Engineer: The target is a bacterial cyclophilin-like domain-containing protein: MLVLHTMNLIHRPIWMLGSGLFIVSYLGFAGIAWAGSESVQAQNESTQGNIEIVLNVEGQDIVVALEDSATTRDFLSQLPLTLTFEDHNGTEKISYLPRRLSTEGAPDGYDPQVGTFAYYAPWGNLALYYKDFVYSRSLINLGSITSGLEVLSQSPTFTVTITLAD

The starting nanobody, numbered sequentially along its chain, is: QVQLQESGGGLVQPGGSLRLSCTASESISSFEAMGWYRQISGKERELVARIDNARGRTDYSDSVKGRFTITRDNTKNTVYLQMNSLKRGDTAVYYCNAWKYEDGVYRDIWGQGTQVTVSS

Structure prediction before any mutation:
């Protein structure tokens, strides 16, 4: 992504997410009484509602959880895609889409972090961040890498097949 | 409301040069990006060159890399396309494009186009 070092400073408050994970110590009479905690964790995970995509790089998978937006829905309408990603600035891998995506409802920029999957609207490219970067005007968040981040740093250029997960 | 006006097109022989200009009706520093696209007869409009507003970074299609140069002059609200070593395949209508974020909406702004004809 060609977003500038000289963009204005972004405050990123440290956010402490307290997920209420309860570990219940119980009597030696195990069994039925504990189904609730496992199902609660499974339900919480499934109720996030995020659509996942898989970026397959020669048999290695990068999994991305997408935000729900007009931009991500437009992106999904083009799948499956085969794209070549190239390193950019030593912070992200980029690839140009065959056409631009909807920008309906998108904010004026985004502060990407390690694992951000984003779209740079003026140039019509996807970006996968493997290092932190500064607030970037016209950058639209699409989602976050949930596994496979290390694949991004293995090669300066790679070809990806992108599909919906499961 | 925002208008882009292209000029500088015309007839040129192969190997020749032309410089296209695109003047905006407002400060180009307010645009996120500007660029040039072209439409070769019978084909879809394609990217030629583009320039990022904040750092002046540029990108070119492979077919023009090394021959064309995009620049801008903020004091004249103008983006230029210097076209050198022109080929018959460069014959097209050339369009200026700008991207702007305004009132919560990104906008594509297009000029009306200028004809470039490369003919021996």
């Amino acid at each position: 992504m060609l977003v500038l070092h000289t963009m204005n400073l972004i405050h990123r408050p440290i956010w402490m997410l307290g997920s209420g994970l309860f570990i219940v110590s119980y009597l030696g009479f195990a069994g039925i009484a504990w189904a609730g905690s496992e199902s609660v964790q499974a339900q919480n995970e499934s109720t996030q509602g995020n659509i996942e995509i898989v970026l397959n790089v020669e048999g290695q998978d990068i999994v991305v959880a997408l935000e729900d937006s007009a931009t991500t829905r437009d992106f999904l309408s083009q799948l499956p895609l085969t794209l070549t990603f190239e390193d950019h600035n030593g912070t992200e891998k980029i690839s140009y889409l065959p056409r631009r995506l909807s920008t309906e409802g998108a904010p004026d920029g985004y502060d990407p972090q390690v694992g951000t999957f984003a779209y740079y609207a003026p140039w019509g490219n996807l970006a996968l961040y493997y290092k932190d970067f500064v607030y970037s005007r016209s950058l639209i968040n699409l989602g976050s890498i949930t596994s496979g981040l290390e694949v991004l740093s293995q090669s300066p250029t790679f070809t990806v097949t992108i599909t919906l997960a499961d | 409301q925002v208008q882009l006006q292209e000029s500088g097109g015309g007839l040129v022989q192969p190997g020749g040069s032309l410089r296209l200009s695109c003047t905006a009706s407002e400060s180009i520093s307010s645009f996120e990006a500007m660029g040039w696209y072209r439409q070769i007869s019978g084909k879809e409009r394609e990217l030629v060159a583009r320039i990022d507003n904040a750092r002046g970074r540029t990108d070119y299609s492979d077919s023009v890399k090394g021959r064309f140069t995009i620049t801008r002059d903020n004091t004249k609200n103008t983006v230029y396309l210097q076209m050198n070593s022109l080929k018959r395949g460069d014959t097209a209508v050339y369009y200026c494009n700008a991207w702007k974020y305004e009132d919560g909406v990104y906008r594509d702004i297009w000029g009306q186009g200028t004809q470039v004809t490369v003919s021996s």

Analyst: All structures and binding outcomes here are computed, not measured.

Engineer: What happens when the binder has Arg50 to Lys in CDR2, plus Trp99 to Phe and Gly104 to Ser in CDR3?

Analyst: The modelled interface improves greatly, and this becomes the working design. In a shifted pose, Ser104 adds backbone hydrogen bonds to target Gly105 and Ala106. Phe99 keeps tryptophan's contacts with target Arg100, Ala121 and Pro122, losing Thr103. Lys50 bonds to the backbone of target Pro122 instead of Trp123, though it sits near the like-charged Arg100. No single change can take the credit.

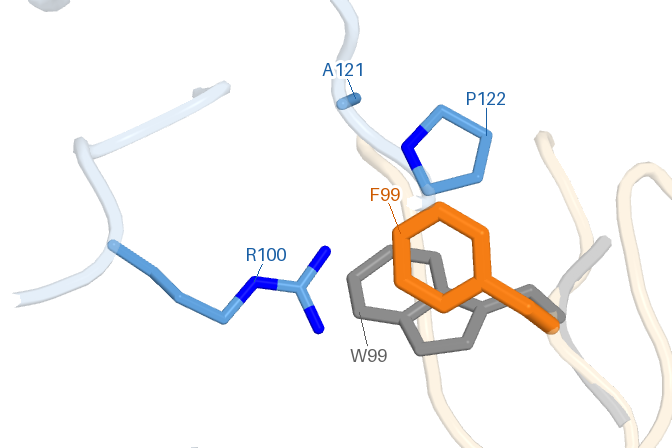
Trp99 to Phe near target Arg100, Ala121 and Pro122, with the old side chain gray, the new one orange and target residues blue. Throughout, dashed lines are the polar contacts of just the one model drawn; the text goes by what most predictions agree on, which may be fewer bonds.

Engineer: How about Ala33 to Met in CDR1, with Tyr101 to Lys and Val105 to Tyr in CDR3?

Analyst: That is predicted to impair binding severely. No reliable pose emerges, so only the old contacts offer clues. Tyr101 lay against target Ala106, Pro107 and Asp108, and Val105 against Thr103 and Glu104. Losing the tyrosine ring or crowding the smaller positions could be responsible.

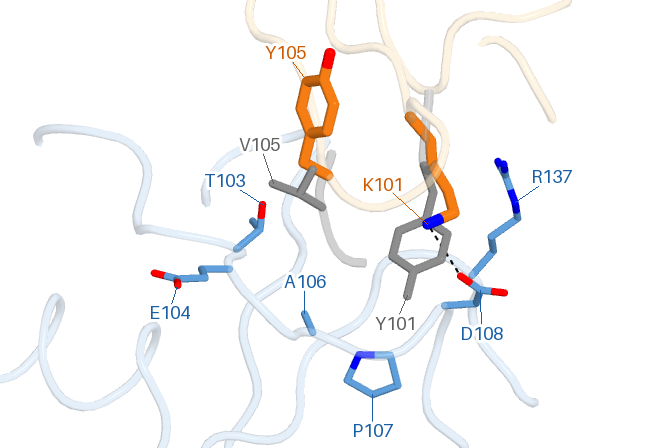
Tyr101 to Lys and Val105 to Tyr, with target Thr103, Glu104 and Ala106 through Asp108.

Engineer: And Glu32 to Leu in CDR1, with Phe99 to Leu and Val105 to Pro?

Analyst: These are expected to hurt badly, and the binder's placement becomes uncertain. Leucine cannot reproduce Glu32's salt bridge to target Arg137 or its hydrogen bond to Ser138. Position 99 also loses its ring, and proline may constrain CDR3.

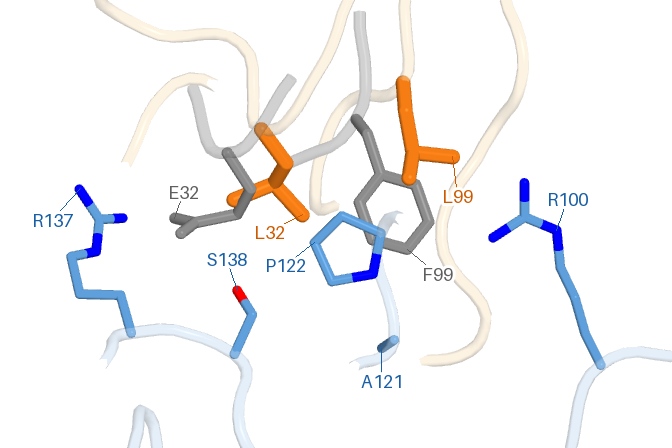
Phe99 to Leu and Glu32 to Leu, with target Arg100, Pro122, Arg137 and Ser138.

Engineer: What about Phe31 to Ser in CDR1, with Asp52 to Thr and Asp59 to Thr in CDR2?

Analyst: The set is predicted to be very harmful, with no dependable pose. Both aspartates touched target Trp123, and Asp52 hydrogen-bonded to Tyr120, so branched, neutral threonines may fit poorly. Phe31 only grazed target Arg137, but could support its own loop.

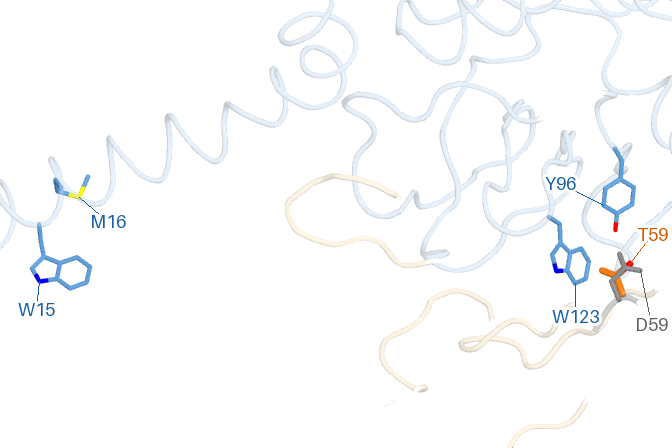
Asp59 to Thr beside target Tyr96 and Trp123.

Engineer: Suppose we combine Ser29 to Leu in CDR1 with Tyr101 to Trp and Ser104 to Thr?

Analyst: The modelled interface deteriorates sharply. The binder shifts, and Leu29 loses serine's backbone bond to target Arg137. Trp101 and Thr104 merely brush the target, giving up hydrogen bonds to its Gly105 through Asp108 loop. That loop may not accommodate the extra bulk.

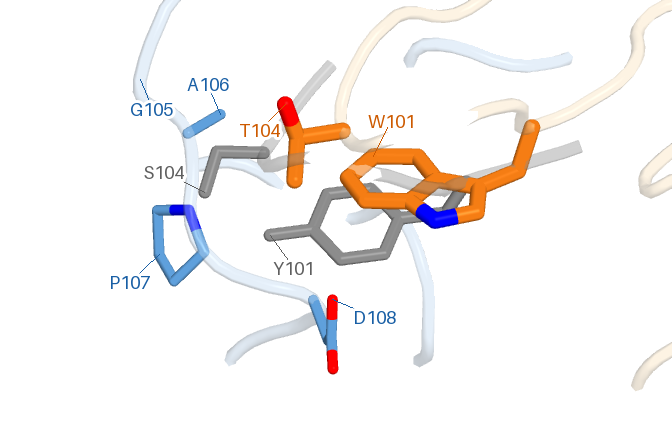
Tyr101 to Trp and Ser104 to Thr along target Gly105 through Asp108.

Engineer: What follows from Ala33 to Pro, Thr58 to Leu in CDR2 and Phe99 to Ile?

Analyst: Predicted binding suffers heavily, and no pose can be trusted. Ala33 and Thr58 had only glancing contact near target Trp123. Isoleucine may cover target Arg100, Ala121 and Pro122 less well than a flat ring, though proline could also distort CDR1.

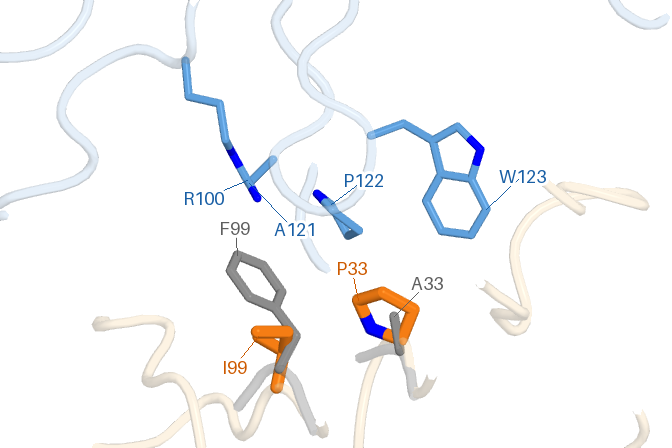
Phe99 to Ile and Ala33 to Pro, overlaid near target Arg100 and Ala121 through Trp123.

Engineer: And Phe31 to Arg, Ser104 to Thr and Asp108 to Thr in CDR3?

Analyst: They are expected to hurt a great deal, leaving the pose unresolved. Arg31 might repel target Arg137, and Thr104 might disturb serine's backbone pairing with target Gly105 and Ala106. Binder Asp108 had no consistent contact to lose.

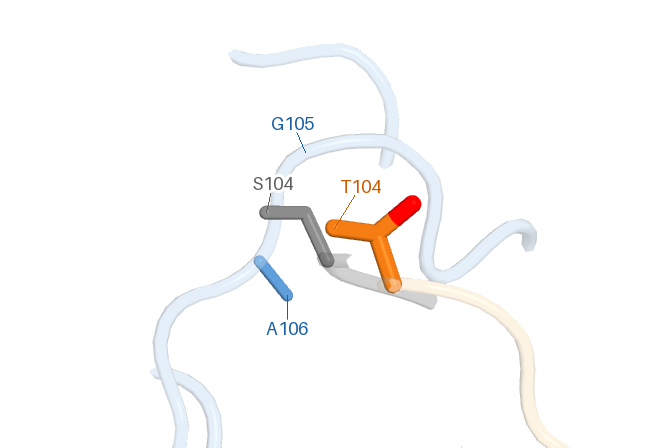
Ser104 to Thr beside target Gly105 and Ala106.

Engineer: What do Ala54 to Gln, Arg55 to Phe and Arg57 to Phe do, all in CDR2?

Analyst: Together they are predicted to improve binding, and all enter the working design. Gln54 reaches the backbone of target Tyr135 and Arg137, where alanine had no stable contact. Phe55 extends arginine's contact with target Phe133 to Val134 and Ser136. Phe57 gives up a hydrogen bond to target Tyr96 and only skims His88, Asn89 and Trp123. The new bonds and broader packing plausibly outweigh that loss.

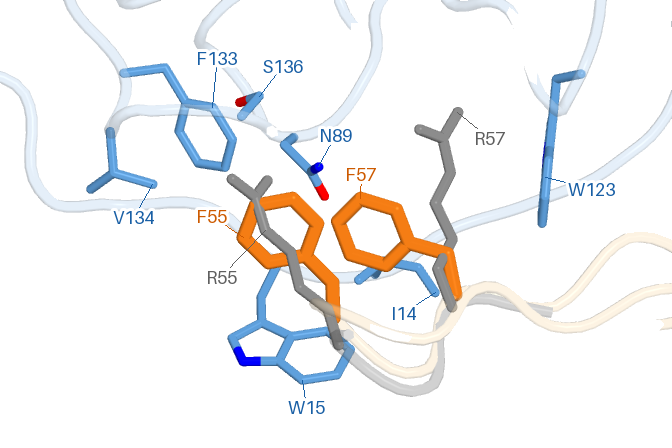
Arg57 to Phe and Arg55 to Phe, overlaid near target Asn89, Trp123, Phe133, Val134 and Ser136.

Engineer: What about Phe55 to Trp alone?

Analyst: It is predicted to be harmless, but no better, so Phe55 stays. Either ring rests on target Phe133, Val134 and Ser136, suggesting phenylalanine already covers the useful surface.

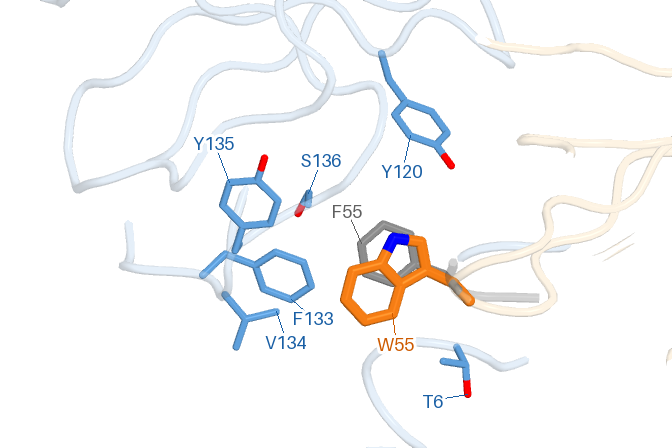
Phe55 to Trp, overlaid near target Phe133 through Ser136.

Engineer: And Lys50 to Glu, Phe57 to Gln and Phe99 to Met?

Analyst: That combination is expected to hurt. Glu50 removes the like-charge pairing with target Arg100 and bonds to Trp123 instead of Pro122. However, Met99 loses contact with target Arg100, and Gln57 only grazes Trp123. Losing the rings may cost more than reversing the charge gains.

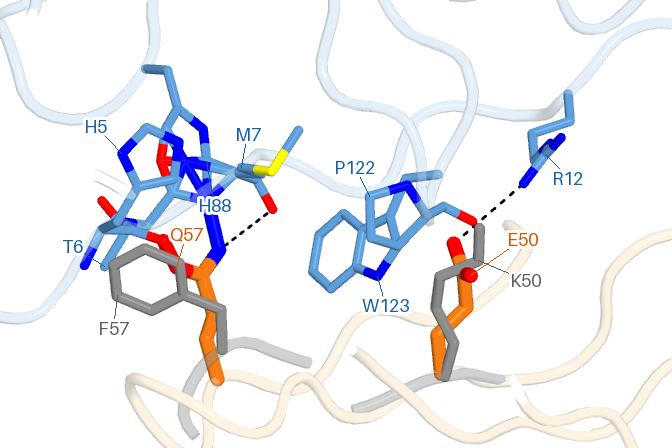
Phe57 to Gln and Lys50 to Glu, overlaid near target His88, Pro122 and Trp123.

Engineer: How does Asp52 to Glu fare?

Analyst: The modelled interface is about as good, and Asp52 is kept. The longer glutamate touches target Tyr120 and Trp123 but drops the hydrogen bond to Tyr120, so that bond seems replaceable.

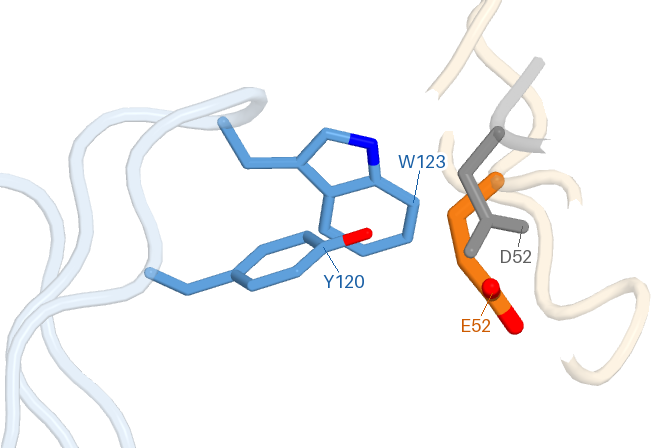
Asp52 to Glu beside target Tyr120 and Trp123.

Engineer: What about Tyr106 to Gln in CDR3?

Analyst: This change is predicted to be helpful and joins the working design. Tyrosine touched target Thr103, Ala121 and Ser138 and bonded to the backbone of Pro107 and Asp108. Glutamine keeps only Thr103 of these, but hydrogen-bonds to the backbone of target Leu101. As the pose shifts, binder Tyr101 reaches target Thr103 and binder Phe57 settles on Trp123. A slimmer polar side chain may let its neighbours seat better.

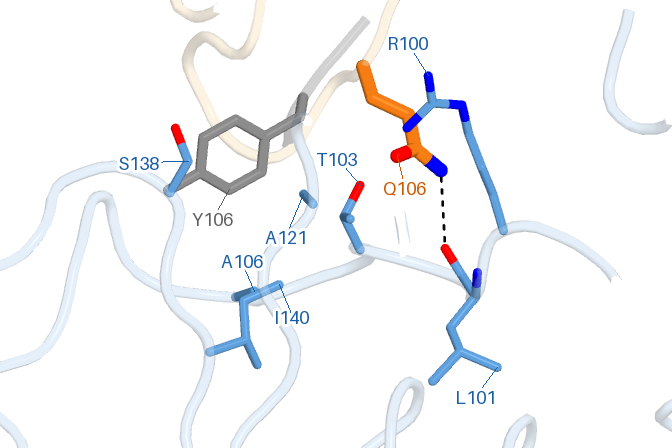
Tyr106 to Gln among target Leu101, Thr103, Ala121 and Ser138.

Engineer: And Glu32 to Asp?

Analyst: It is expected to make little difference, so Glu32 remains. The shorter aspartate still touches target Pro122 but loses the salt bridge to Arg137, which therefore appears dispensable here.

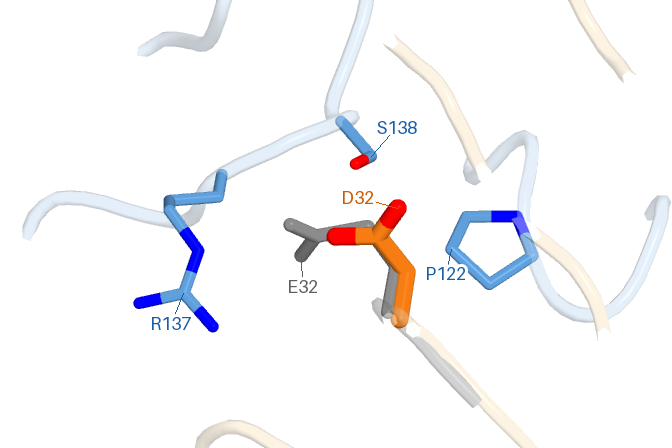
Glu32 to Asp near target Pro122, Arg137 and Ser138.

Engineer: What does Lys50 to Arg do?

Analyst: Predicted binding is essentially unchanged, and Lys50 stays. Arginine lies against target Trp123 without lysine's bond to its backbone, so the packing may matter more than the bond.

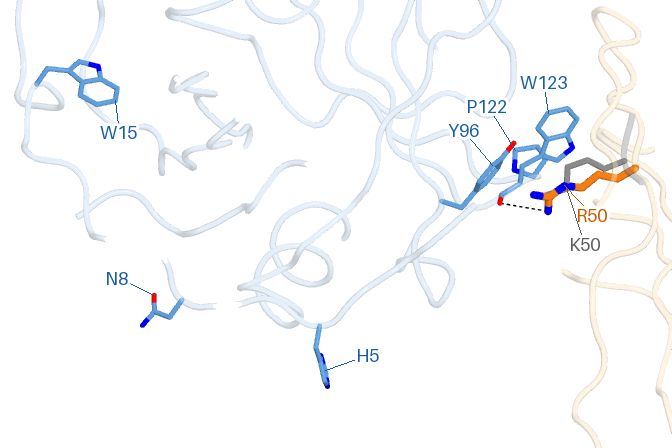
Lys50 to Arg near target Tyr96, Pro122 and Trp123.

Engineer: And Gln106 to Leu?

Analyst: The modelled interface deteriorates, so Gln106 is retained. Leucine cannot offer the amide's bond to target Leu101, and moves from Thr103 to Ala121 and Pro122. Binder Phe99 loses target Ala121, and binder Asp52 its bond to Tyr120. Being smaller than tyrosine is apparently not enough, and polarity probably matters too.

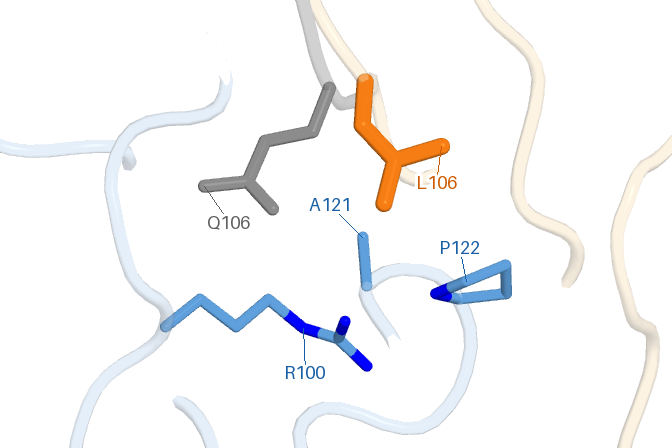
Gln106 to Leu, overlaid near target Arg100, Ala121 and Pro122.

Engineer: Which design is best overall?

Analyst: The one carrying Lys50, Gln54, Phe55, Phe57, Phe99, Ser104 and Gln106, which is predicted to bind far better than the start: QVQLQESGGGLVQPGGSLRLSCTASESISSFEAMGWYRQISGKERELVAKIDNQFGFTDYSDSVKGRFTITRDNTKNTVYLQMNSLKRGDTAVYYCNAFKYEDSVQRDIWGQGTQVTVSS

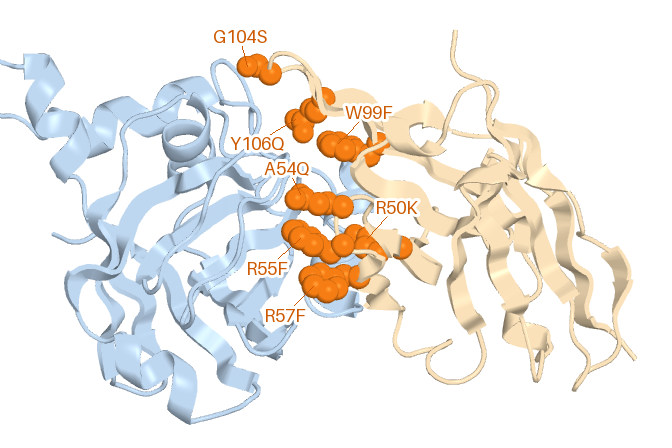
The final complex, with the target pale blue, the binder pale orange and changed side chains as orange spheres.

Engineer: What does this target want from a binder?

Analyst: The predictions favor aromatic packing combined with hydrogen bonds to the target's loop backbone. In CDR2, that means Gln54 reaching target Tyr135 and Arg137, Phe or Trp at 55 on target Phe133, and Lys or Arg at 50, Phe57 and acidic residues at 52 and 59 around target Trp123. In CDR3, they favor Phe99 over target Arg100, Ala121 and Pro122, Tyr101 and a small Ser104 along target Thr103 through Asp108, and Gln106 reaching target Leu101. Either acid serves at binder position 32.

Leucine at binder position 106 is best avoided. So, more tentatively, are nonaromatic residues at 99, Lys or Trp at 101 and Thr at 104, which appear only alongside other changes.